Biochemist: The site on eukaryotic translation initiation factor 1 mixes greasy helical side chains with exposed acids and lysines. How can an antibody Fv cover the nonpolar surface without stranding the charges around it?

The target sequence is MSAIQNLHSFDPFADASKGDDLLPAGTEDYIHIRIQQRNGRKTLTTVQGIADDYDKKKLVKAFKKKFACNGTVIEHPEYGEVIQLQGDQRKNICQFLVEIGLAKDDQLKVHGF

The starting Fv is VH: DVQLQESGPSLVKPSQTLSLTCSVTGDSSTFEAWSWIRKFPGNRLEYMGYVNYRGKTGYNPSLKSRISITRDTSKNQYYLDLNSVTTEDTATYYCANLTGEYWGQGTLVTVSA VL: DIVLTQSPATLSVTPGNSVSLSCRASQSVSDVLHWYQQKSHESPRLLIKYADMLQSGIPSRFSGSGSGTDFTLSINSVETEDFGMYFCQQDYGGLATFGGGTKLEIK

Computed backbone of the complex, before any changes:
């Protein structure tokens, strides 16, 4: 695997999708919040399914400032724009999305607990 | 700290539009969301609606034909318009942040001929 | 809409005694149930978020419990400053709704 040399081949969902293969991709019904951790690597949190009329780059900027973490928007072939944050930010993301009125708690699906 | 203050008329005639302003100070974020809530005589609270950080709104279905919540982010002000009021709209009106940590002091609006 | 039913409507108590206030939801709201206090001529004050998370500045004699449809606010050793209205609120889905309130008054 050449994930470091080829960022387009890196799939942050590879490990998480084994248990969630049947979940619909990127629907407005749910925002999916996932954690990924591997030995010798930092924990990552991904956020999938935020509607396209939200500016995800501005959201990542706010997440990085409020949670004191690194983050970026990545492109996924099936899911489109996905937010990626360093650390286990699942609780912080849920609270922030509710606080800013982007989502209600019943629209958030948290994986990996 | 965030502080909220409601302003507007204390007396409105039936069939007119009730217009209130919420002025917010101490808020430095463009990611805030705000609510309007009212308390009727007899101590019943009713959630009227909200505006999120992008200007998207959610309204109480019982008010949906009469209510408008808008914002002017350059003034850090948020507005409530309630059309075609009746005496049953007599209440104390509050603005608050969406998740309820900060409330204004409330303003009593009486609807009377 | 999710209806929240609070009981009792009025609770008379001698200061120093402990009380429990009930909030029942018409359908599950998970743990997304919040408690507010409102004294005469004041704005509502958030006491507890998410059923049991005591807010900063709120005395430790307040506590909350429950999940799903049945929730309780407990006040251990009521003080004279605690009298007033108590409301539960759900914000799980759709538009937020409030319970009808419980009036806590001196016996």
């Amino acid at each position: 695997m050449s994930a470091i040399q080829n960022l387009h081949s890196f799939d942050p969902f590879a490990d998480a999708s084994k248990g969630d293969d049947l979940l619909p991709a990127g629907t407005e019904d749910y925002i999916h919040i996932r954690i990924q951790q591997r030995n010798g690597r930092k924990t990552l949190t991904t956020v999938q399914g935020i509607a396209d009329d939200y500016d995800k780059k501005k959201l990542v900027k706010a997440f990085k400032k409020k949670f004191a973490c690194n983050g970026t928007v990545i492109e996924h072939p099936e899911y489109g724009e996905v937010i990626q944050l360093q650390g286990d930010q699942r609780k912080n993301i849920c609270q922030f999305l509710v606080e800013i009125g982007l989502a209600k708690d019943d629209q958030l699906k948290v994986h990996g607990f | 700290d965030v502080q909220l203050q409601e302003s507007g008329p204390s007396l409105v005639k039936p069939s007119q539009t009730l217009s209130l302003t919420c002025s917010v100070t101490g808020d430095s974020s463009t990611f805030e969301a705000w609510s309007w809530i009212r308390k009727f005589p007899g101590n019943r609270l009713e959630y009227m609606g909200y505006v999120n950080y992008r200007g998207k709104t959610g309204y109480n279905p019982s008010l949906k034909s009469r209510i408008s919540i808008t914002r002017d982010t350059s003034k850090n002000q948020y507005y409530l318009d309630l059309n075609s009021v009746t005496t049953e709209d007599t209440a104390t009106y509050y603005c608050a942040n969406l998740t309820g940590e900060y409330w204004g002091q409330g303003t009593l609006v009486t609807v009377s001929a | 809409d999710i209806v929240l039913t609070q009981s009792p409507a009025t609770l008379s108590v001698t200061p120093g005694n402990s009380v429990s206030l009930s909030c029942r939801a018409s359908q599950s709201v998970s743990d997304v149930l919040h408690w507010y206090q409102q004294k005469s001529h004041e704005s509502p004050r958030l006491l507890i978020k998410y059923a049991d998370m005591l807010q900063s500045g709120i005395p430790s004699r307040f506590s909350g419990s429950g999940s799903g449809t049945d929730f309780t606010l407990s006040i251990n050793s009521v003080e004279t400053e605690d009298f007033g209205m108590y409301f539960c609120q759900q914000d799980y889905g759709g538009l937020a709704t409030f319970g009808g309130g419980t009036k806590l008054e001196i016996k």

Structural biologist: Every structure and outcome here is a computed prediction, not a measurement. Numbering runs sequentially along each chain. At the start, the heavy chain covers the target's Tyr54, Phe96 and Ile100, while the light chain meets its Lys104, Asp105 and Asp106.

Biochemist: Take heavy-chain R54L/K56Y with light-chain G94W. Arg54 hydrogen-bonds to the target's Asp53 backbone, Lys56 forms a salt bridge with that aspartate, and both lie against target Tyr54. Gly94's backbone bonds to target Lys104. Is this variant predicted to bind more strongly than the starting design, or more weakly?

Structural biologist: Far more weakly, with no reliable placement on the target. Losing the salt bridge or crowding in a tryptophan could be responsible, but the mutations cannot be separated.

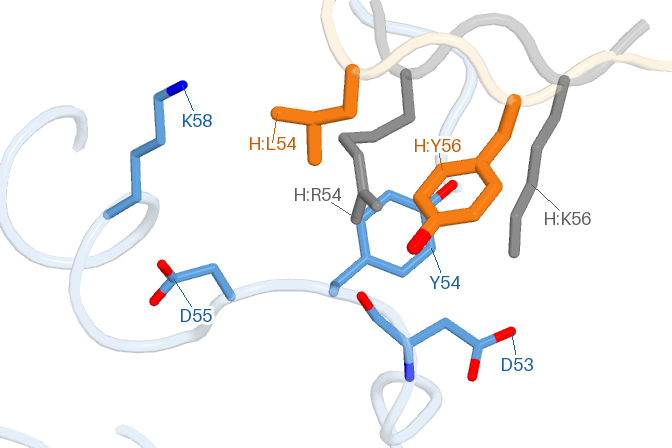
Heavy-chain R54L/K56Y near target Asp53 and Tyr54, with old side chains gray, new ones orange and target residues blue. Only one of the repeated predictions is pictured each time, with dashes for its possible hydrogen bonds; the text goes by what most predictions agree on, which may be fewer bonds.

Biochemist: Next is heavy-chain Y53K/R54K with light-chain V32L. Tyr53 rests on target Tyr54 and Ile100, Arg54 holds the target's Asp53 backbone, and Val32 touches target Asp105. Does the variant gain or lose predicted affinity?

Structural biologist: It loses a great deal, and its binding mode is uncertain. A charged lysine plausibly suits that nonpolar patch poorly, though the other mutations may contribute.

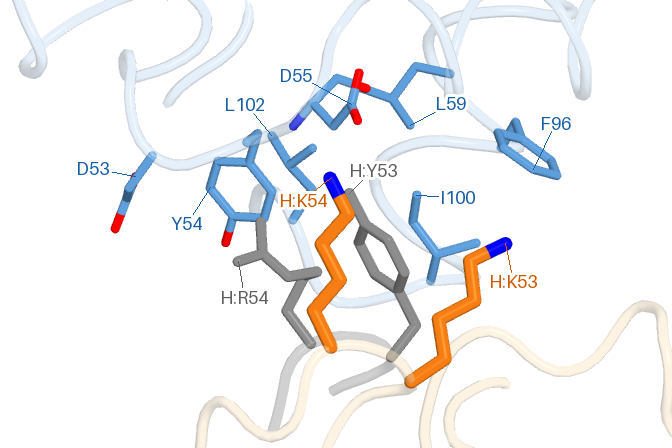
Heavy-chain Y53K/R54K overlaid on the earlier pose, near target Asp53, Tyr54 and Ile100.

Biochemist: Consider heavy-chain F31L/A33L with light-chain Y92H. Phe31 nestles among the target's Lys58, Leu59, Ala62, Phe96 and Ile100, and Ala33 also touches Ile100. Tyr92 lies along target Asp105 and Asp106, with backbone-to-backbone hydrogen bonding. Which way does predicted affinity move?

Structural biologist: Sharply downward, and no trustworthy complex emerges. My guess is that leucine underfills the phenylalanine's space or overfills the alanine's.

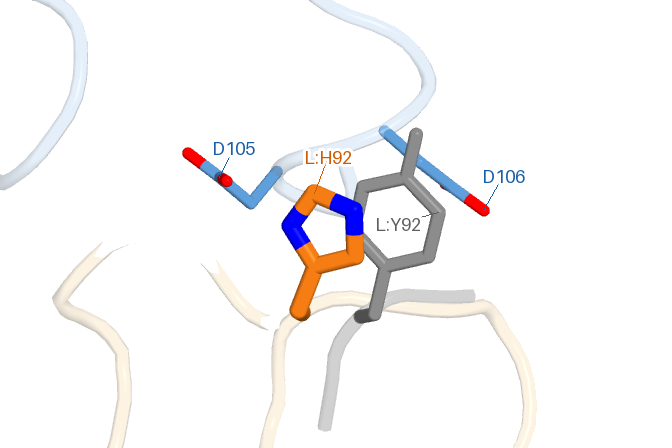
Light-chain Y92H beside target Asp105 and Asp106.

Biochemist: What about heavy-chain Y50F/Y53L with light-chain D91R? Tyr50 grazes target Gly101, Tyr53 sits on target Tyr54 and Ile100, and Asp91 pairs with target Lys104. Is the target held more firmly in the model?

Structural biologist: No, much less firmly, and the model cannot settle on a pose. Arginine would face a like charge in Lys104, and leucine removes an aromatic face. Either could hurt.

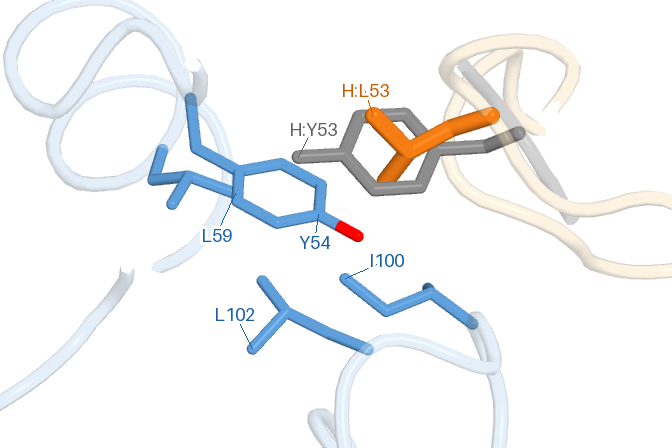
Heavy-chain Y53L among target Tyr54, Leu59, Ile100 and Leu102.

Biochemist: Now heavy-chain R54N with light-chain Y92K/G94Y. Arg54, Tyr92 and Gly94 hydrogen-bond to the target's Asp53, Asp105/Asp106 and Lys104, respectively. What does this do to predicted binding?

Structural biologist: It leaves it about unchanged, so the starting design remains the current lead. Those bonds disappear: Asn54 rests on target Tyr54, Lys92 on target Asp106, and Tyr94 only brushes target Lys104. New contacts may compensate, including a bond from light-chain Gly93's backbone to Lys104 and packing of heavy-chain Tyr53 against target Leu102.

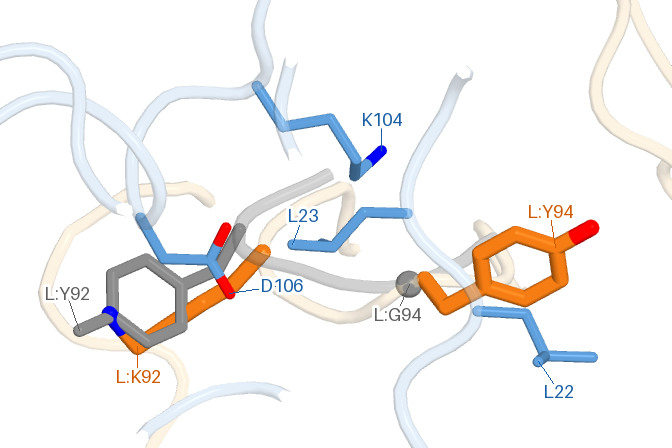
Light-chain Y92K/G94Y near target Lys104 and Asp106, with the old binder overlaid on the new pose.

Biochemist: Then heavy-chain F31V/Y50F with light-chain Y92M. Phe31 spans the target's helical patch, Tyr50 skims its Gly101, and Tyr92 lines its Asp105 and Asp106. A stronger or weaker predicted binder?

Structural biologist: A weaker one. Val31 still reaches Phe96 and Ile100 but misses Lys58, Leu59 and Ala62, while Phe50 still skims Gly101. Met92 keeps the backbone bonding without the packing. Light-chain Asp91 also loses target Lys104 and sits near the like-charged Asp105. Reduced nonpolar coverage is probably part of the cost.

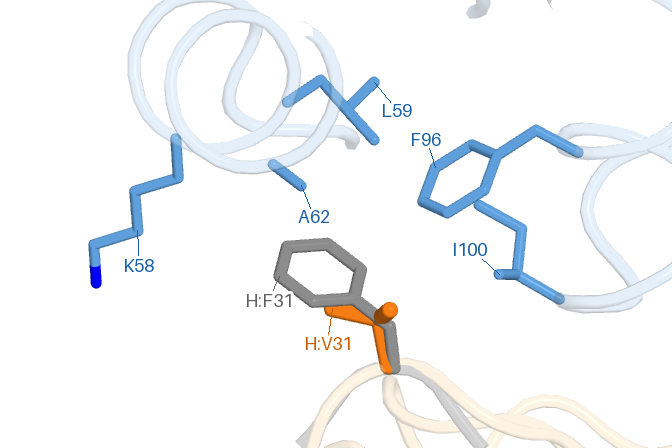
Heavy-chain F31V among target Lys58, Leu59, Ala62, Phe96 and Ile100.

Biochemist: Heavy-chain Y53I alone replaces the ring lying on target Tyr54 and Ile100. Is predicted affinity gained or lost?

Structural biologist: Lost, by a wide margin. Ile53 makes no lasting contact, and new packing of heavy-chain Thr99 on target Val98 does not make up for it. Being hydrophobic is apparently insufficient here.

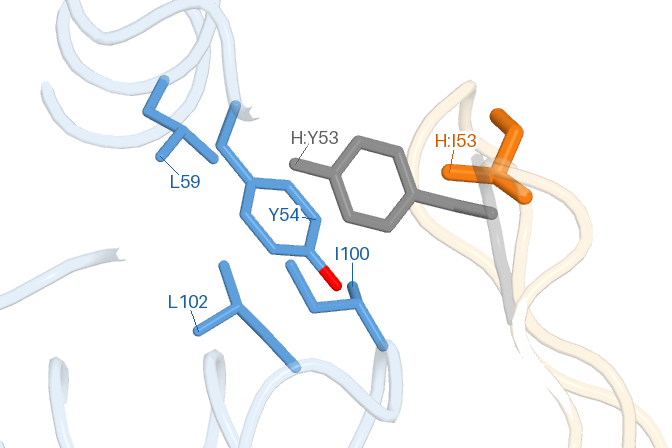
Heavy-chain Y53I near target Tyr54, Leu59, Ile100 and Leu102.

Biochemist: Take heavy-chain T30E with light-chain V32S. Thr30 has no stable contact with the target, and Val32 presses against its Asp105. Where does predicted affinity go?

Structural biologist: Upward, and this variant becomes the current lead. Glu30 forms a salt bridge with target Lys58, and Ser32 hydrogen-bonds to Asp105. Both give an exposed charge a polar partner, though neither can take sole credit. The gain comes despite heavy-chain Ala33 leaving target Ile100, and light-chain Asp91 trading its Lys104 bridge for proximity to Asp105.

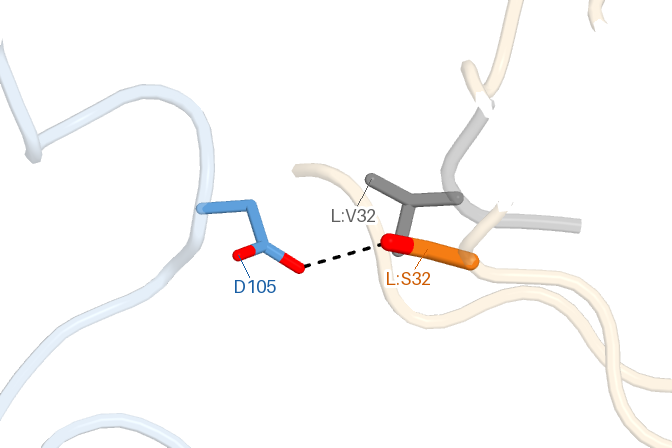
Light-chain V32S beside target Asp105.

Biochemist: Heavy-chain Y53F removes the hydroxyl from the ring against target Tyr54 and Ile100. Is the target predicted to be bound more firmly than by the current lead?

Structural biologist: No, far less firmly. Phe53 keeps both contacts, and heavy-chain Tyr50 now packs against target Gly101, so the contacts do not explain the drop. The hydroxyl seems to matter, although no hydrogen bond from it to the target appears.

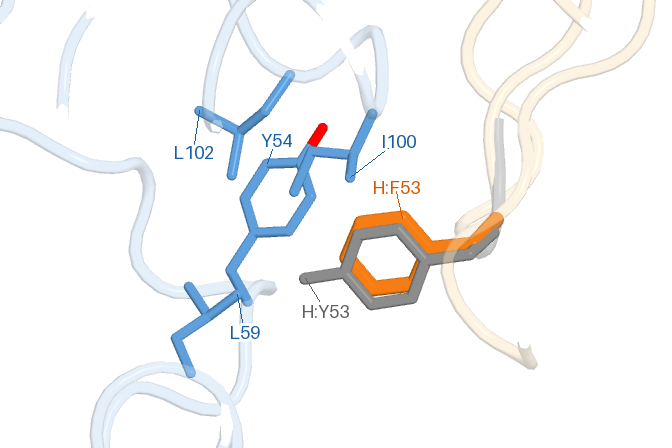
Heavy-chain Y53F near target Tyr54, Leu59, Ile100 and Leu102.

Biochemist: Next, heavy-chain L98F with light-chain Y50I/Y92F. Leu98 lightly touches the target from Val98 to Gly101, Tyr50 leans on target Gln95, and Tyr92 lines target Asp105 and Asp106. What happens to modelled binding?

Structural biologist: It is badly impaired. Phe98 packs against Gly101, Ile50 loses hold of the target, and Phe92 retains the tyrosine's contacts. That suggests the missing ring at light-chain 50 or the added bulk at heavy-chain 98, without clearing Y92F.

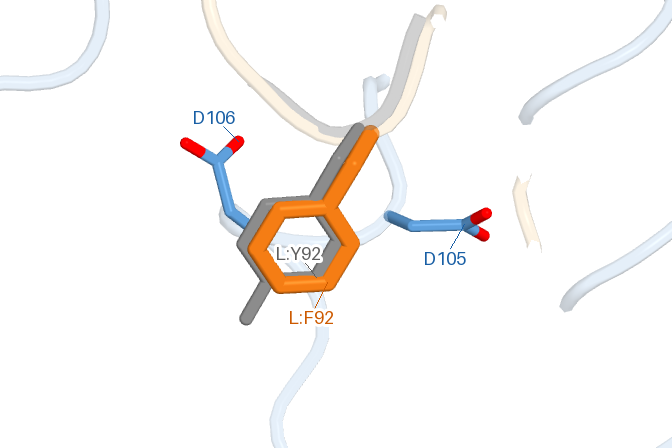
Light-chain Y92F beside target Asp105 and Asp106, with the old binder overlaid on the new pose.

Biochemist: Now heavy-chain T99A with light-chain Y50F/A96T. Thr99 touches target Glu99, Tyr50 touches target Gln95, and Ala96 makes no persistent contact. Stronger or weaker than the current lead, as predicted?

Structural biologist: Stronger, and it takes over as the current lead. Ala99 still meets Glu99, Phe50 covers both Gln95 and Glu99, and Thr96 hydrogen-bonds to target Lys104. Heavy-chain Ala33 regains target Ile100, and light-chain Asp91 no longer crowds target Asp105. Together these seem to outweigh new like-charge approaches, of heavy-chain Glu101 to target Glu99 and light-chain Asp31 to Asp105.

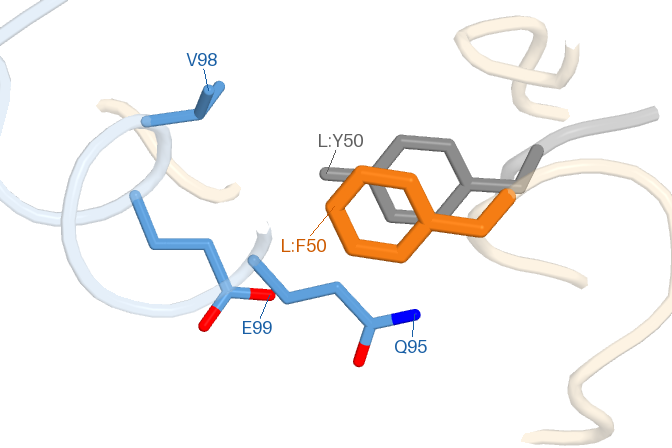
Light-chain Y50F near target Gln95, Val98 and Glu99.

Biochemist: Heavy-chain Y50T/L98Q alters residues that only graze the target, Tyr50 at Gly101 and Leu98 from Val98 to Gly101. Does it gain or lose predicted affinity?

Structural biologist: It loses heavily, leaving no dependable pose. Such light contacts hardly explain that. These side chains may support the binding loops, a job that smaller or more polar ones could do poorly.

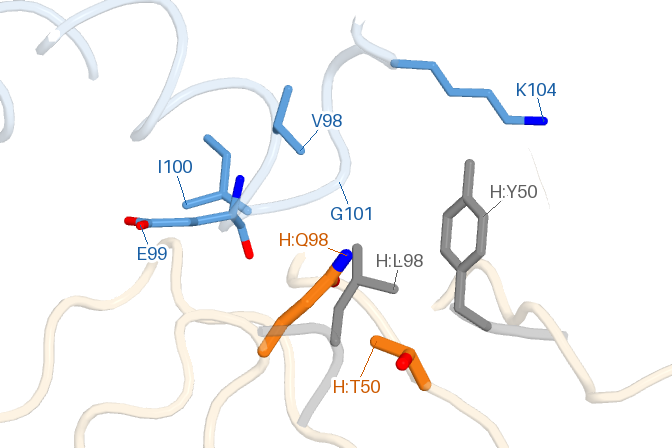
Heavy-chain Y50T/L98Q near target Val98, Glu99, Ile100, Gly101 and Lys104.

Biochemist: Consider heavy-chain R54H with light-chain S32L. Arg54 bonds to the target's Asp53 backbone and lies on its Tyr54, while Ser32 bonds to its Asp105. Which direction does predicted affinity take?

Structural biologist: Steeply downward. His54 packs against Asp53 and Tyr54, and Leu32 against Asp105, without those hydrogen bonds. Heavy-chain Lys56 loses both its Asp53 bridge and its Tyr54 contact. Leaving those aspartates without their partners probably costs more than light-chain Asp31 recovers by swapping its approach to Asp105 for a bridge to target Lys91.

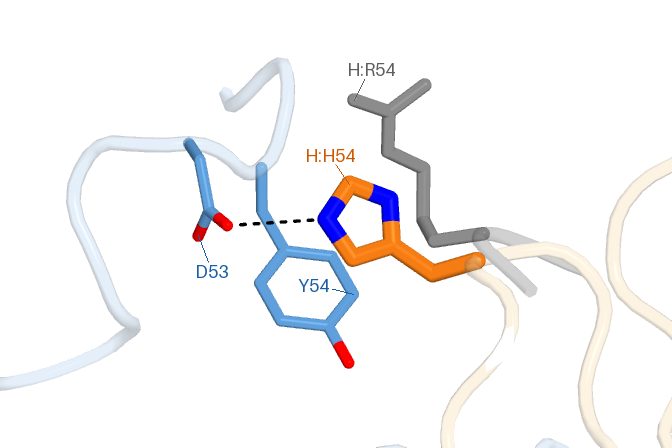
Heavy-chain R54H beside target Asp53 and Tyr54.

Biochemist: Light-chain G94S adds a side chain where the glycine backbone bonds to target Lys104. Is the modelled grip any firmer?

Structural biologist: No, about as firm, and the current lead stands. Ser94 only brushes target Lys104 and Asp106, and light-chain Thr96 also loses its bond to Lys104. Heavy-chain Tyr50 now packs against that lysine, perhaps offsetting the losses.

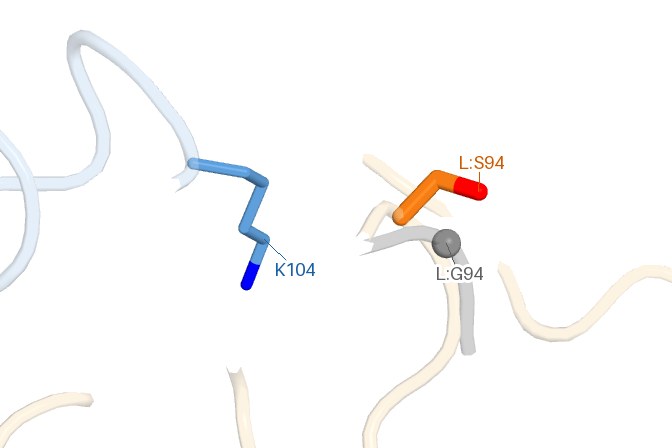
Light-chain G94S beside target Lys104.

Biochemist: Heavy-chain R54I replaces the arginine that bonds to the target's Asp53 backbone and rests on its Tyr54. What does that do to predicted binding?

Structural biologist: It enhances it, making this variant the current lead. Ile54 gives up the hydrogen bond and packs against both residues, while heavy-chain Lys56 keeps its salt bridge. Histidine touches the same pair in a variant that loses the bridge, so packing here may pay only while neighboring contacts survive. Leucine, tried only alongside other mutations including the removal of Lys56, fits that reading.

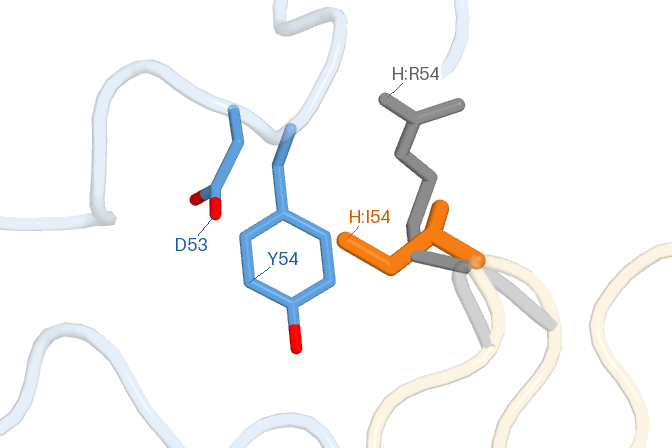
Heavy-chain R54I beside target Asp53 and Tyr54, with the old binder overlaid on the new pose.

Biochemist: Which design is best overall?

Structural biologist: That one, carrying heavy-chain T30E/R54I/T99A and light-chain V32S/Y50F/A96T. It is predicted to bind far better than the start, with a confidently modelled interface.

Its sequence is VH: DVQLQESGPSLVKPSQTLSLTCSVTGDSSEFEAWSWIRKFPGNRLEYMGYVNYIGKTGYNPSLKSRISITRDTSKNQYYLDLNSVTTEDTATYYCANLAGEYWGQGTLVTVSA VL: DIVLTQSPATLSVTPGNSVSLSCRASQSVSDSLHWYQQKSHESPRLLIKFADMLQSGIPSRFSGSGSGTDFTLSINSVETEDFGMYFCQQDYGGLTTFGGGTKLEIK

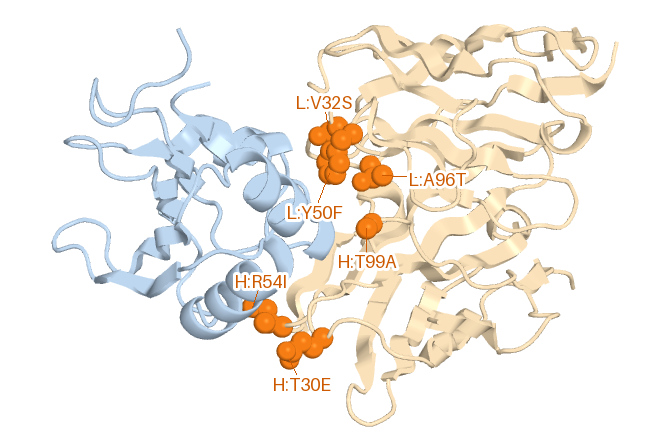
The final complex, with the target pale blue, the binder pale orange and side chains that differ from the start as orange spheres.

Biochemist: So what does this target want from a binder?

Structural biologist: The predictions favor an aromatic center with polar partners around it. On the heavy chain, that means Phe31 in the helical patch, small Ala33 against target Ile100, and specifically tyrosine at 53. Asn52 hydrogen-bonds to target Tyr54 and Gly101, Ile54 packs beside it, and Glu30 and Lys56 pair with target Lys58 and Asp53.

On the light chain, they favor a ring at 50 over target Gln95 and Glu99, with Lys49 bridging to that glutamate. Small hydroxyl residues at 32 and 96 partner target Asp105 and Lys104, and Tyr92 runs along Asp105 and Asp106. Several of these preferences rest on combined mutations.

They disfavor replacing heavy-chain Tyr53, even with phenylalanine. More tentatively, they argue against shrinking heavy-chain Phe31, disturbing heavy-chain Leu98, losing the heavy-chain Lys56 bridge, or setting a bulky nonpolar side chain against target Asp105.